User: The target is an IscA/HesB family protein from Desulfatitalea.

Target sequence: MLNVTDAAQERIARFFDDNEIKPIRVFMASRCGGSQMALALDSIHPDDATFEFAGIQYVVDKVFLELAQPIEIDFAGEGFKVTTALPSNGGCGGCGSSESCCS

Starting minibinder: SNLDIFFMPPEPLGEEFEETVRRIALEAKSYEEIVARLREFTAEMLRKHGLDLSVEVDENYDPKYDLTYIVIWFIDKNGDYYVAAVLKFNN

This is the structural model for those sequences.
């Protein structure tokens, strides 16, 4: 299950007022000290599950969705926050041990 | 082009942020340079606008589709991550 709050839908609609409408990919990105859900512009791929809110398509890899659901996309004053049932605190062994992780 | 950018920053970051992020992405000669320049620029933009957020920029590779994502994170004083922009490069 993917949910997009009314606040998030409204903010995304504002982006598409000035930009070409494209699907939004929901995915797990690496960050310093772990993983975090992110959003990107992308096309629909054969292995995607698709969702639609207010005329905007959201795409998520089907295998990933089964592991990560429920996923929620929200917007608050500081920006977009994407939550998942998967833990976001898995790590690369801490930020002090690798230059490729943030310093 | 081979670059798509989804801009999701908090107000008041607007056209200057978007234009500069795009310029850095197109001018730089490597992903490492893009990450470094974005980190410096976005930290300065946050300072300029008085936003109490810190910056992290990370490169991500998706081997299934041969795509590179560069993610700009803003982090609040509680350590919560918010996505500010994602740059997608097609190879």

Advisor: All the structures and binding outcomes here are computational predictions, and none has been measured.

User: What does F6M+D58N do to the binder?

Advisor: Computed binding is essentially unchanged, so the starting sequence remains the working design. On the binder's first strand, M6 covers the same hydrophobic patch as F6: target F15, I24, L39, A40 and L41. On the second strand, D58 rests against target R31, which N58 only grazes.

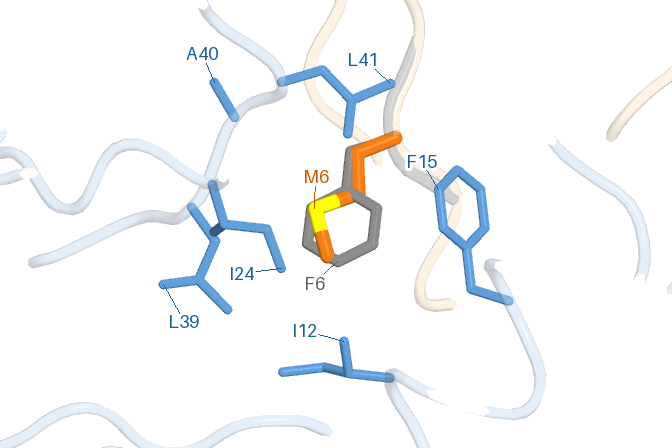
F6M beside target F15, I24, L39 and L41, with the old side chain gray, the new one orange and target residues blue. Each close-up shows one of several predicted models, with close polar atoms joined by dashes; only those that persist from model to model count as bonds in the text.

User: And F6I+D58N?

Advisor: This ranks higher and becomes the working design. I6 keeps target F15, I24 and L41 but gives up L39 and A40, while binder V83 gains target A38. D58N is shared with the previous design, so the difference points to isoleucine. Its branched shape may suit the strand, since it wins without reaching more of the target.

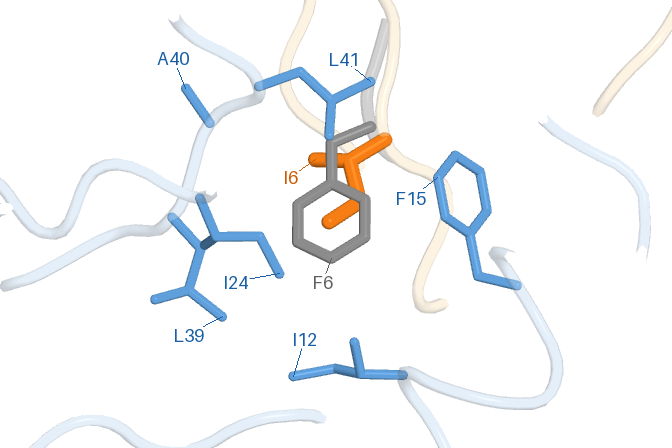
F6I with target F15, I24, L39, A40 and L41.

User: How does E56L+Y81N fare?

Advisor: It ranks about level and is not kept. Binder L56 still lies against target R31 but loses the glutamate's contact and backbone hydrogen bond with C32. Binder N81 stays against target Q36 and hydrogen-bonds to R31 where tyrosine packed on it. These changes may offset each other, or matter little.

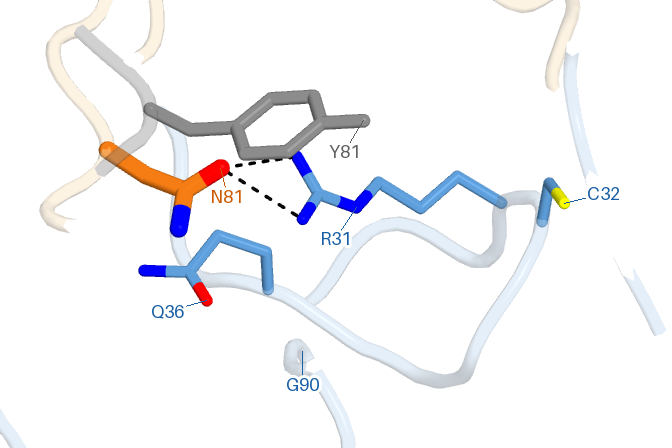
Y81N near target R31, C32 and Q36.

User: What about I6L+K64R?

Advisor: Computed binding holds steady, and the working design stands. Binder L6 trades target I24 for L39 and A40, so the patch stays covered. In a binder loop, R64 keeps the lysine's salt bridge to target D61 but loses the one to D47.

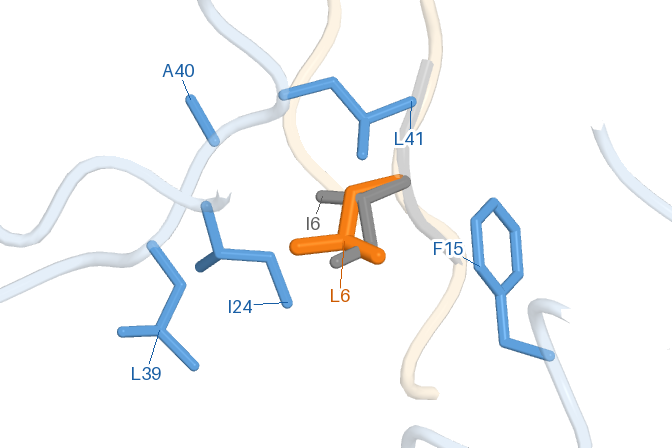
I6L among target F15, I24, L39, A40 and L41.

User: What happens with I6G+V71D?

Advisor: Computed binding goes down sharply, and the pair is dropped. With no side chain, binder G6 hardly reaches target F15 and L41 and loses I24. On the third strand, D71 puts a charge near target F27, A29 and A38, where valine made only slight contact. Both the uncovered patch and the charge beside nonpolar groups could be costly.

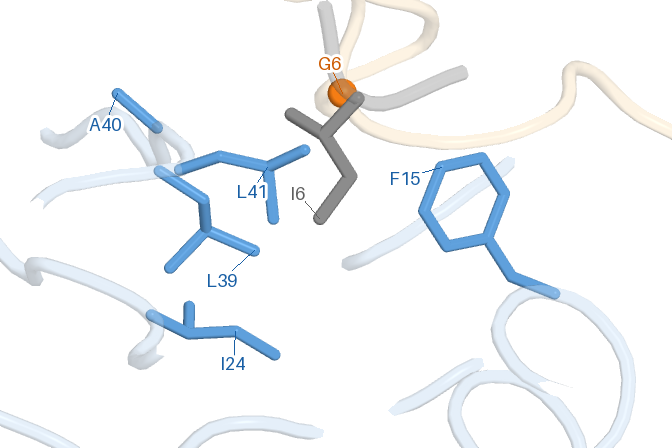
I6G facing target F15, I24 and L41.

User: And D4N+M8H?

Advisor: The design ranks lower and is set aside. On the binder's first strand, N4 reduces the salt bridge with target K22 to a neutral hydrogen bond. In the following loop, H8 keeps target F80 but exchanges methionine's L39 contact for F75. Either the lost charge or a polar ring at a greasy site could be responsible.

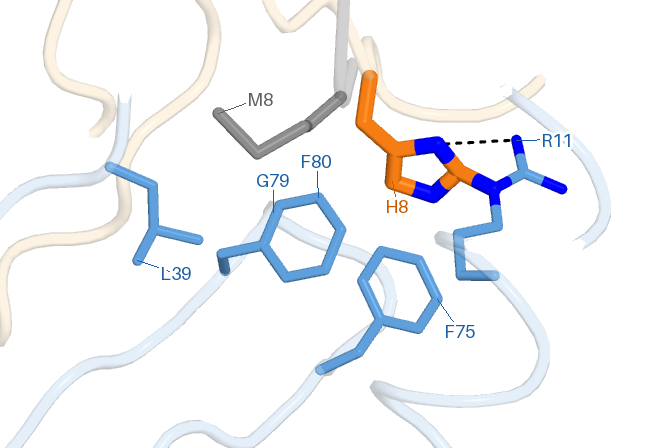
M8H near target L39, F75 and F80.

User: What does F7L+Y81F give?

Advisor: There is no real change in rank, so neither carries forward. Binder L7 leans on target F15 as phenylalanine does, and binder F81 retains target R31 and Q36. Neither the ring at 7 nor the hydroxyl at 81 appears essential.

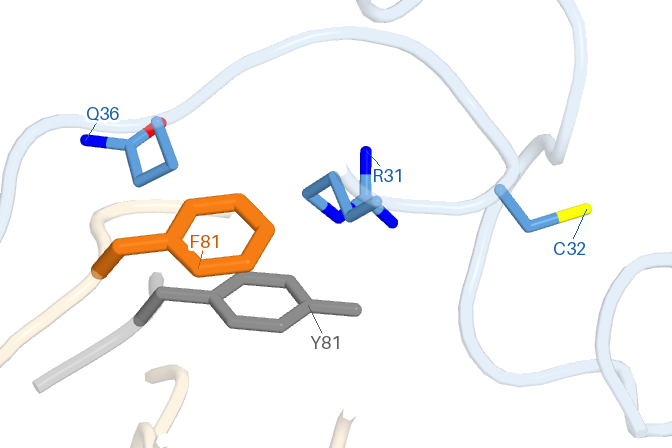
Y81F alongside target R31, C32 and Q36.

User: How about I6M+P10Y?

Advisor: Computed binding goes down, and the pair is discarded. Binder M6 adds target L39 and A40 to isoleucine's contacts, and Y10 sits against target E78 as proline does. The contacts don't explain the decline. Proline may help shape the binder's loop, though methionine also trails isoleucine in the earlier comparison.

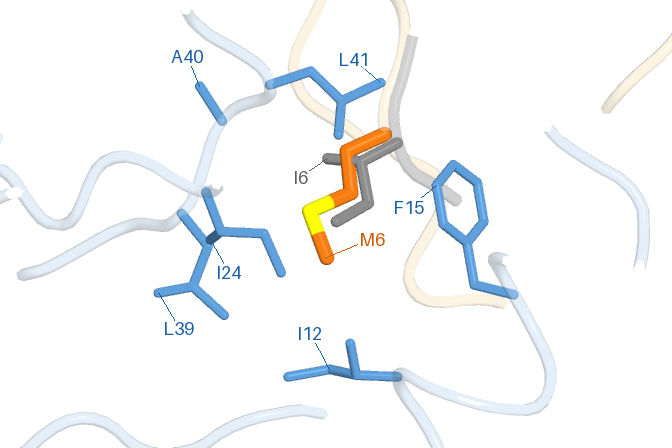
I6M with target F15, I24, L39, A40 and L41.

User: And I6M+Y69F?

Advisor: This one ranks alongside the working design without replacing it. Binder M6 again spans the patch. On the third strand, F69 keeps target F27 and A40 but loses tyrosine's hydrogen bond to D42, which seems dispensable. Methionine is tolerated here, casting more suspicion on P10Y in the previous design.

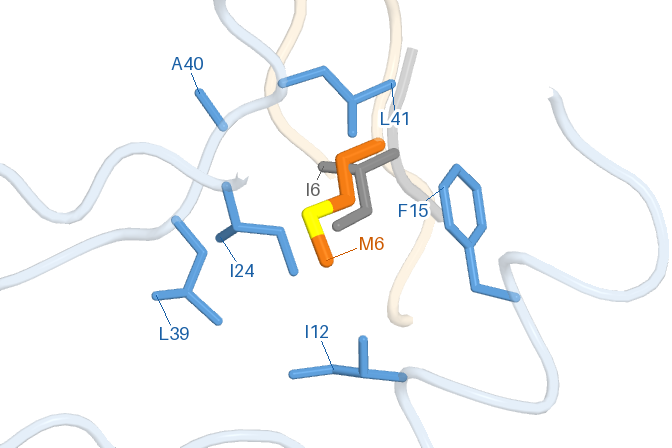
I6M beside target I12, F15, I24, L39 and L41.

User: What comes of M8Q+Y65E?

Advisor: It ranks lower, so it is not adopted. Binder Q8 still meets target L39 and F80, but brings a polar amide to their nonpolar surfaces. In another binder loop, E65 largely loses tyrosine's contact with target H45, and neighboring K64 loses its salt bridge to target D47. Either site could account for the drop.

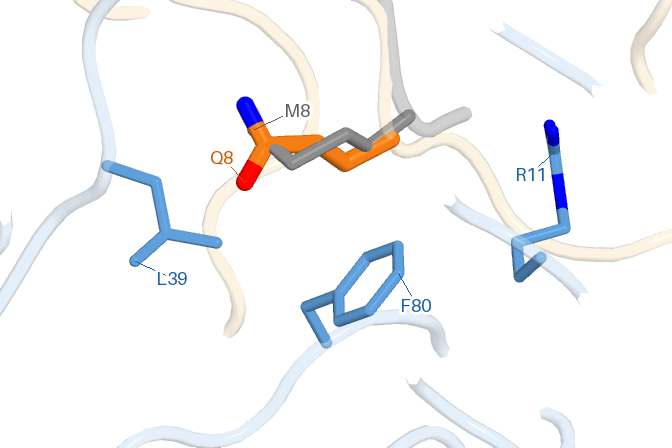
M8Q near target R11, L39 and F80.

User: What about D4S+I6M?

Advisor: Computed binding falls, leaving the working design in place. Binder S4 loses the salt bridge to target K22 and scarcely reaches K22 or L41, while M6 makes its usual contacts. Since I6M is tolerated alongside Y69F, losing the aspartate is the likelier cause.

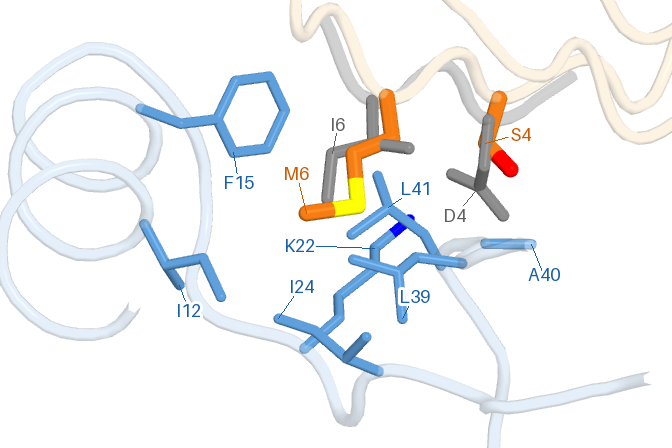
D4S and I6M with target F15, K22, I24 and L41.

User: How does I5L+Y69D do?

Advisor: The design ranks lower and is dropped. Binder position 5 only brushes target F15 and L41 with either residue. Binder D69 loses target A40, most of its contact with F27 and the hydrogen bond to D42. Phenylalanine is tolerated without that bond, so the missing ring, or a negative charge near D42, probably matters more.

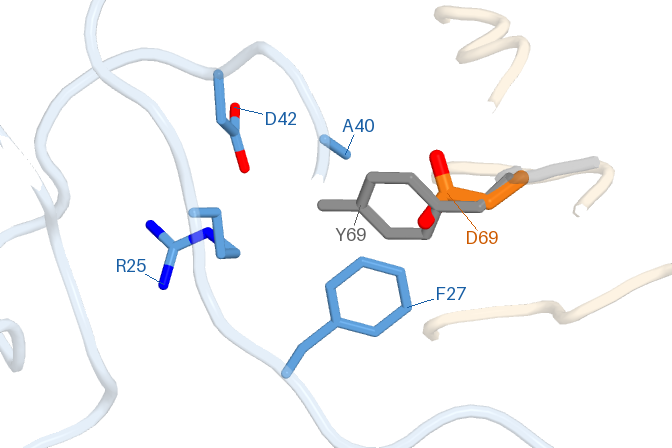
Y69D near target R25, F27, A40 and D42.

User: And D4Y+Y65Q?

Advisor: Computed binding goes down, and neither is kept. Binder Y4 lies against target K22 but cannot form a salt bridge, and it loses L41. Binder Q65 makes little contact with target H45, and binder K64 again loses target D47. Both positions appear in earlier declines, so the cost can't be assigned to one.

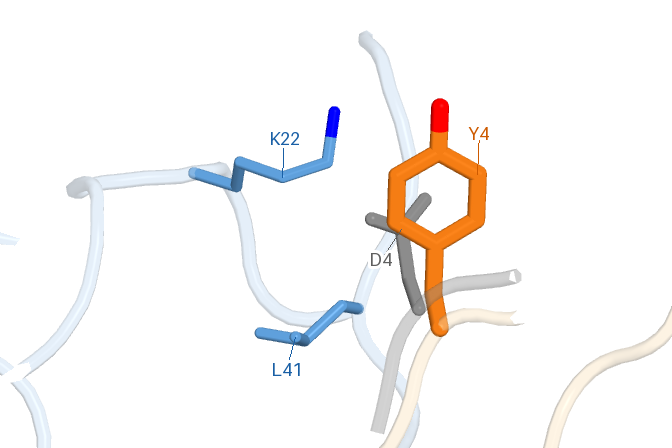
D4Y beside target K22 and L41.

User: What does F7Y+M8Y do?

Advisor: It ranks below the working design, which stays. Binder Y7 preserves the contact with target F15. Binder Y8 keeps target F80 and adds R11, but replaces methionine's packing against L39 with a hydrogen bond to its backbone. That larger change is the stronger suspect, as a flexible nonpolar chain may fit better here.

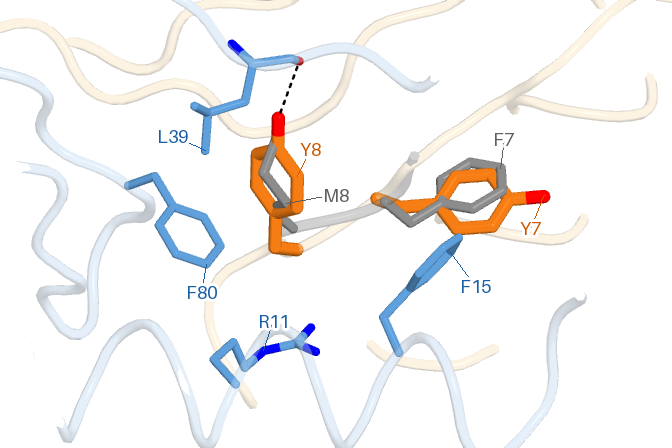
F7Y and M8Y with target R11, F15, L39 and F80.

User: How about F7D+L53Q?

Advisor: Computed binding stays about the same, and the pair is not retained. Binder D7 all but loses target F15, while loop residue 53 only skims target E78 as either leucine or glutamine. Binder M8 shifts from target L39 to R11. Position 7 apparently contributes little through its packing.

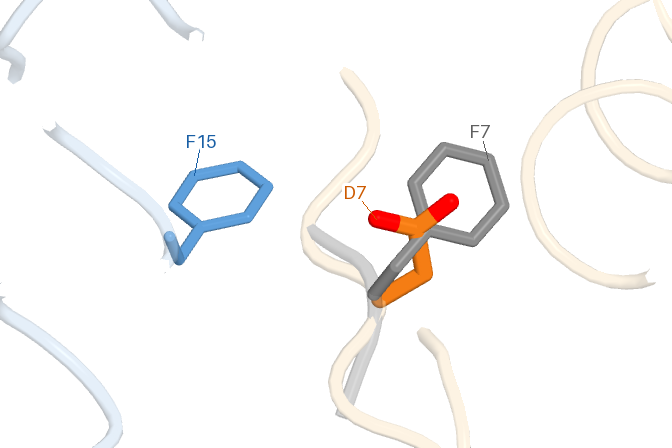
F7D next to target F15.

User: And F7Y+V86A?

Advisor: This ranks higher and becomes the working design. Binder Y7 still rests on target F15. On the fourth strand, A86 keeps target A40 but gives up valine's L39 contact. Elsewhere, binder E11 gains a salt bridge to target R14, and binder L53 and Y65 gain target E78 and P46, although binder E56 and V83 lose target C32 and A38. A smaller residue may let the surfaces settle differently, but neither substitution is tested alone.

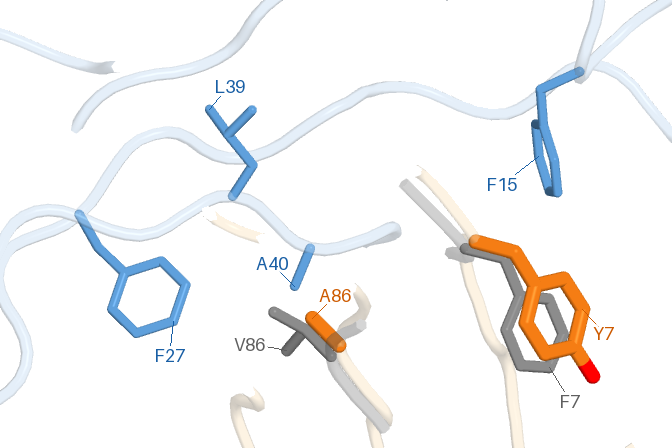
F7Y and V86A with target F15, F27, L39 and A40.

User: What happens with D4S+L67E?

Advisor: Computed binding goes down, so both are left out. Binder S4 keeps target L41 and hydrogen-bonds to K22, but the salt bridge is gone. On the third strand, where leucine makes little contact, E67 hydrogen-bonds to target H45 but brings a negative charge close to D42. Lost attraction and added repulsion may both contribute.

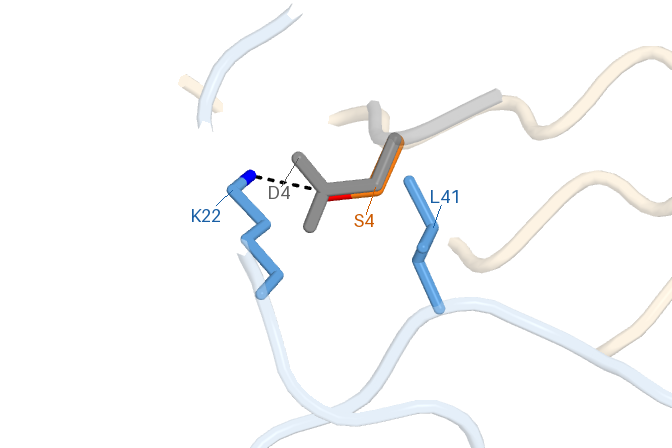
D4S beside target K22 and L41.

User: Which design is best overall, and what does this target want?

Advisor: The best carries F6I+F7Y+D58N+V86A and ranks far higher than the start.

Its sequence is: SNLDIIYMPPEPLGEEFEETVRRIALEAKSYEEIVARLREFTAEMLRKHGLDLSVEVNENYDPKYDLTYIVIWFIDKNGDYYVAAALKFNN

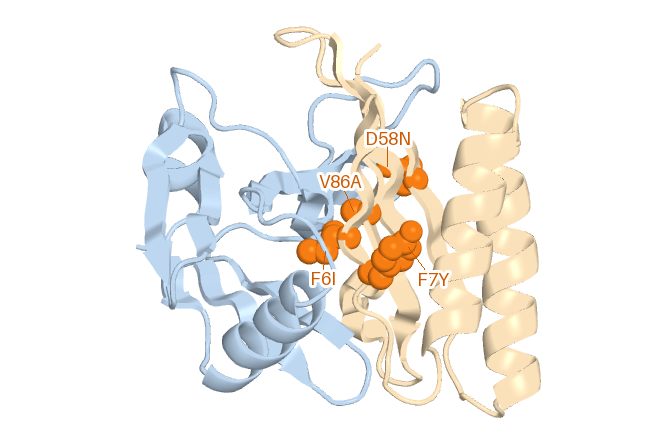
The whole final complex, with the target pale blue, the binder pale orange and side chains that differ from the start as orange spheres.

The predictions favor a substantial hydrophobic side chain at binder position 6, covering target F15, I24 and L41. Isoleucine is preferred, with leucine and methionine tolerated in some pairings. They also favor methionine at 8 against target L39 and F80, and an aromatic ring at 69 over target F27 and A40. Alanine at 86 does well alongside Y7, though positions 7 and 81 accept varied residues.

Among polar contacts, the most consistent preference is binder D4 pairing with target K22, as every design replacing it ranks lower. Binder Y65 against target H45 and P10 against target E78 also look worth keeping. Binder V83's backbone hydrogen bond to target F80 and binder Y82's packing against target E78 through K81 are part of the modelled interface, but neither residue is varied.

The predictions disfavor glycine at 6, polar or aromatic replacements at 8, and acidic residues at 67, 69 or 71, near target D42 or F27. Because the substitutions come in pairs, each of these preferences is an inference.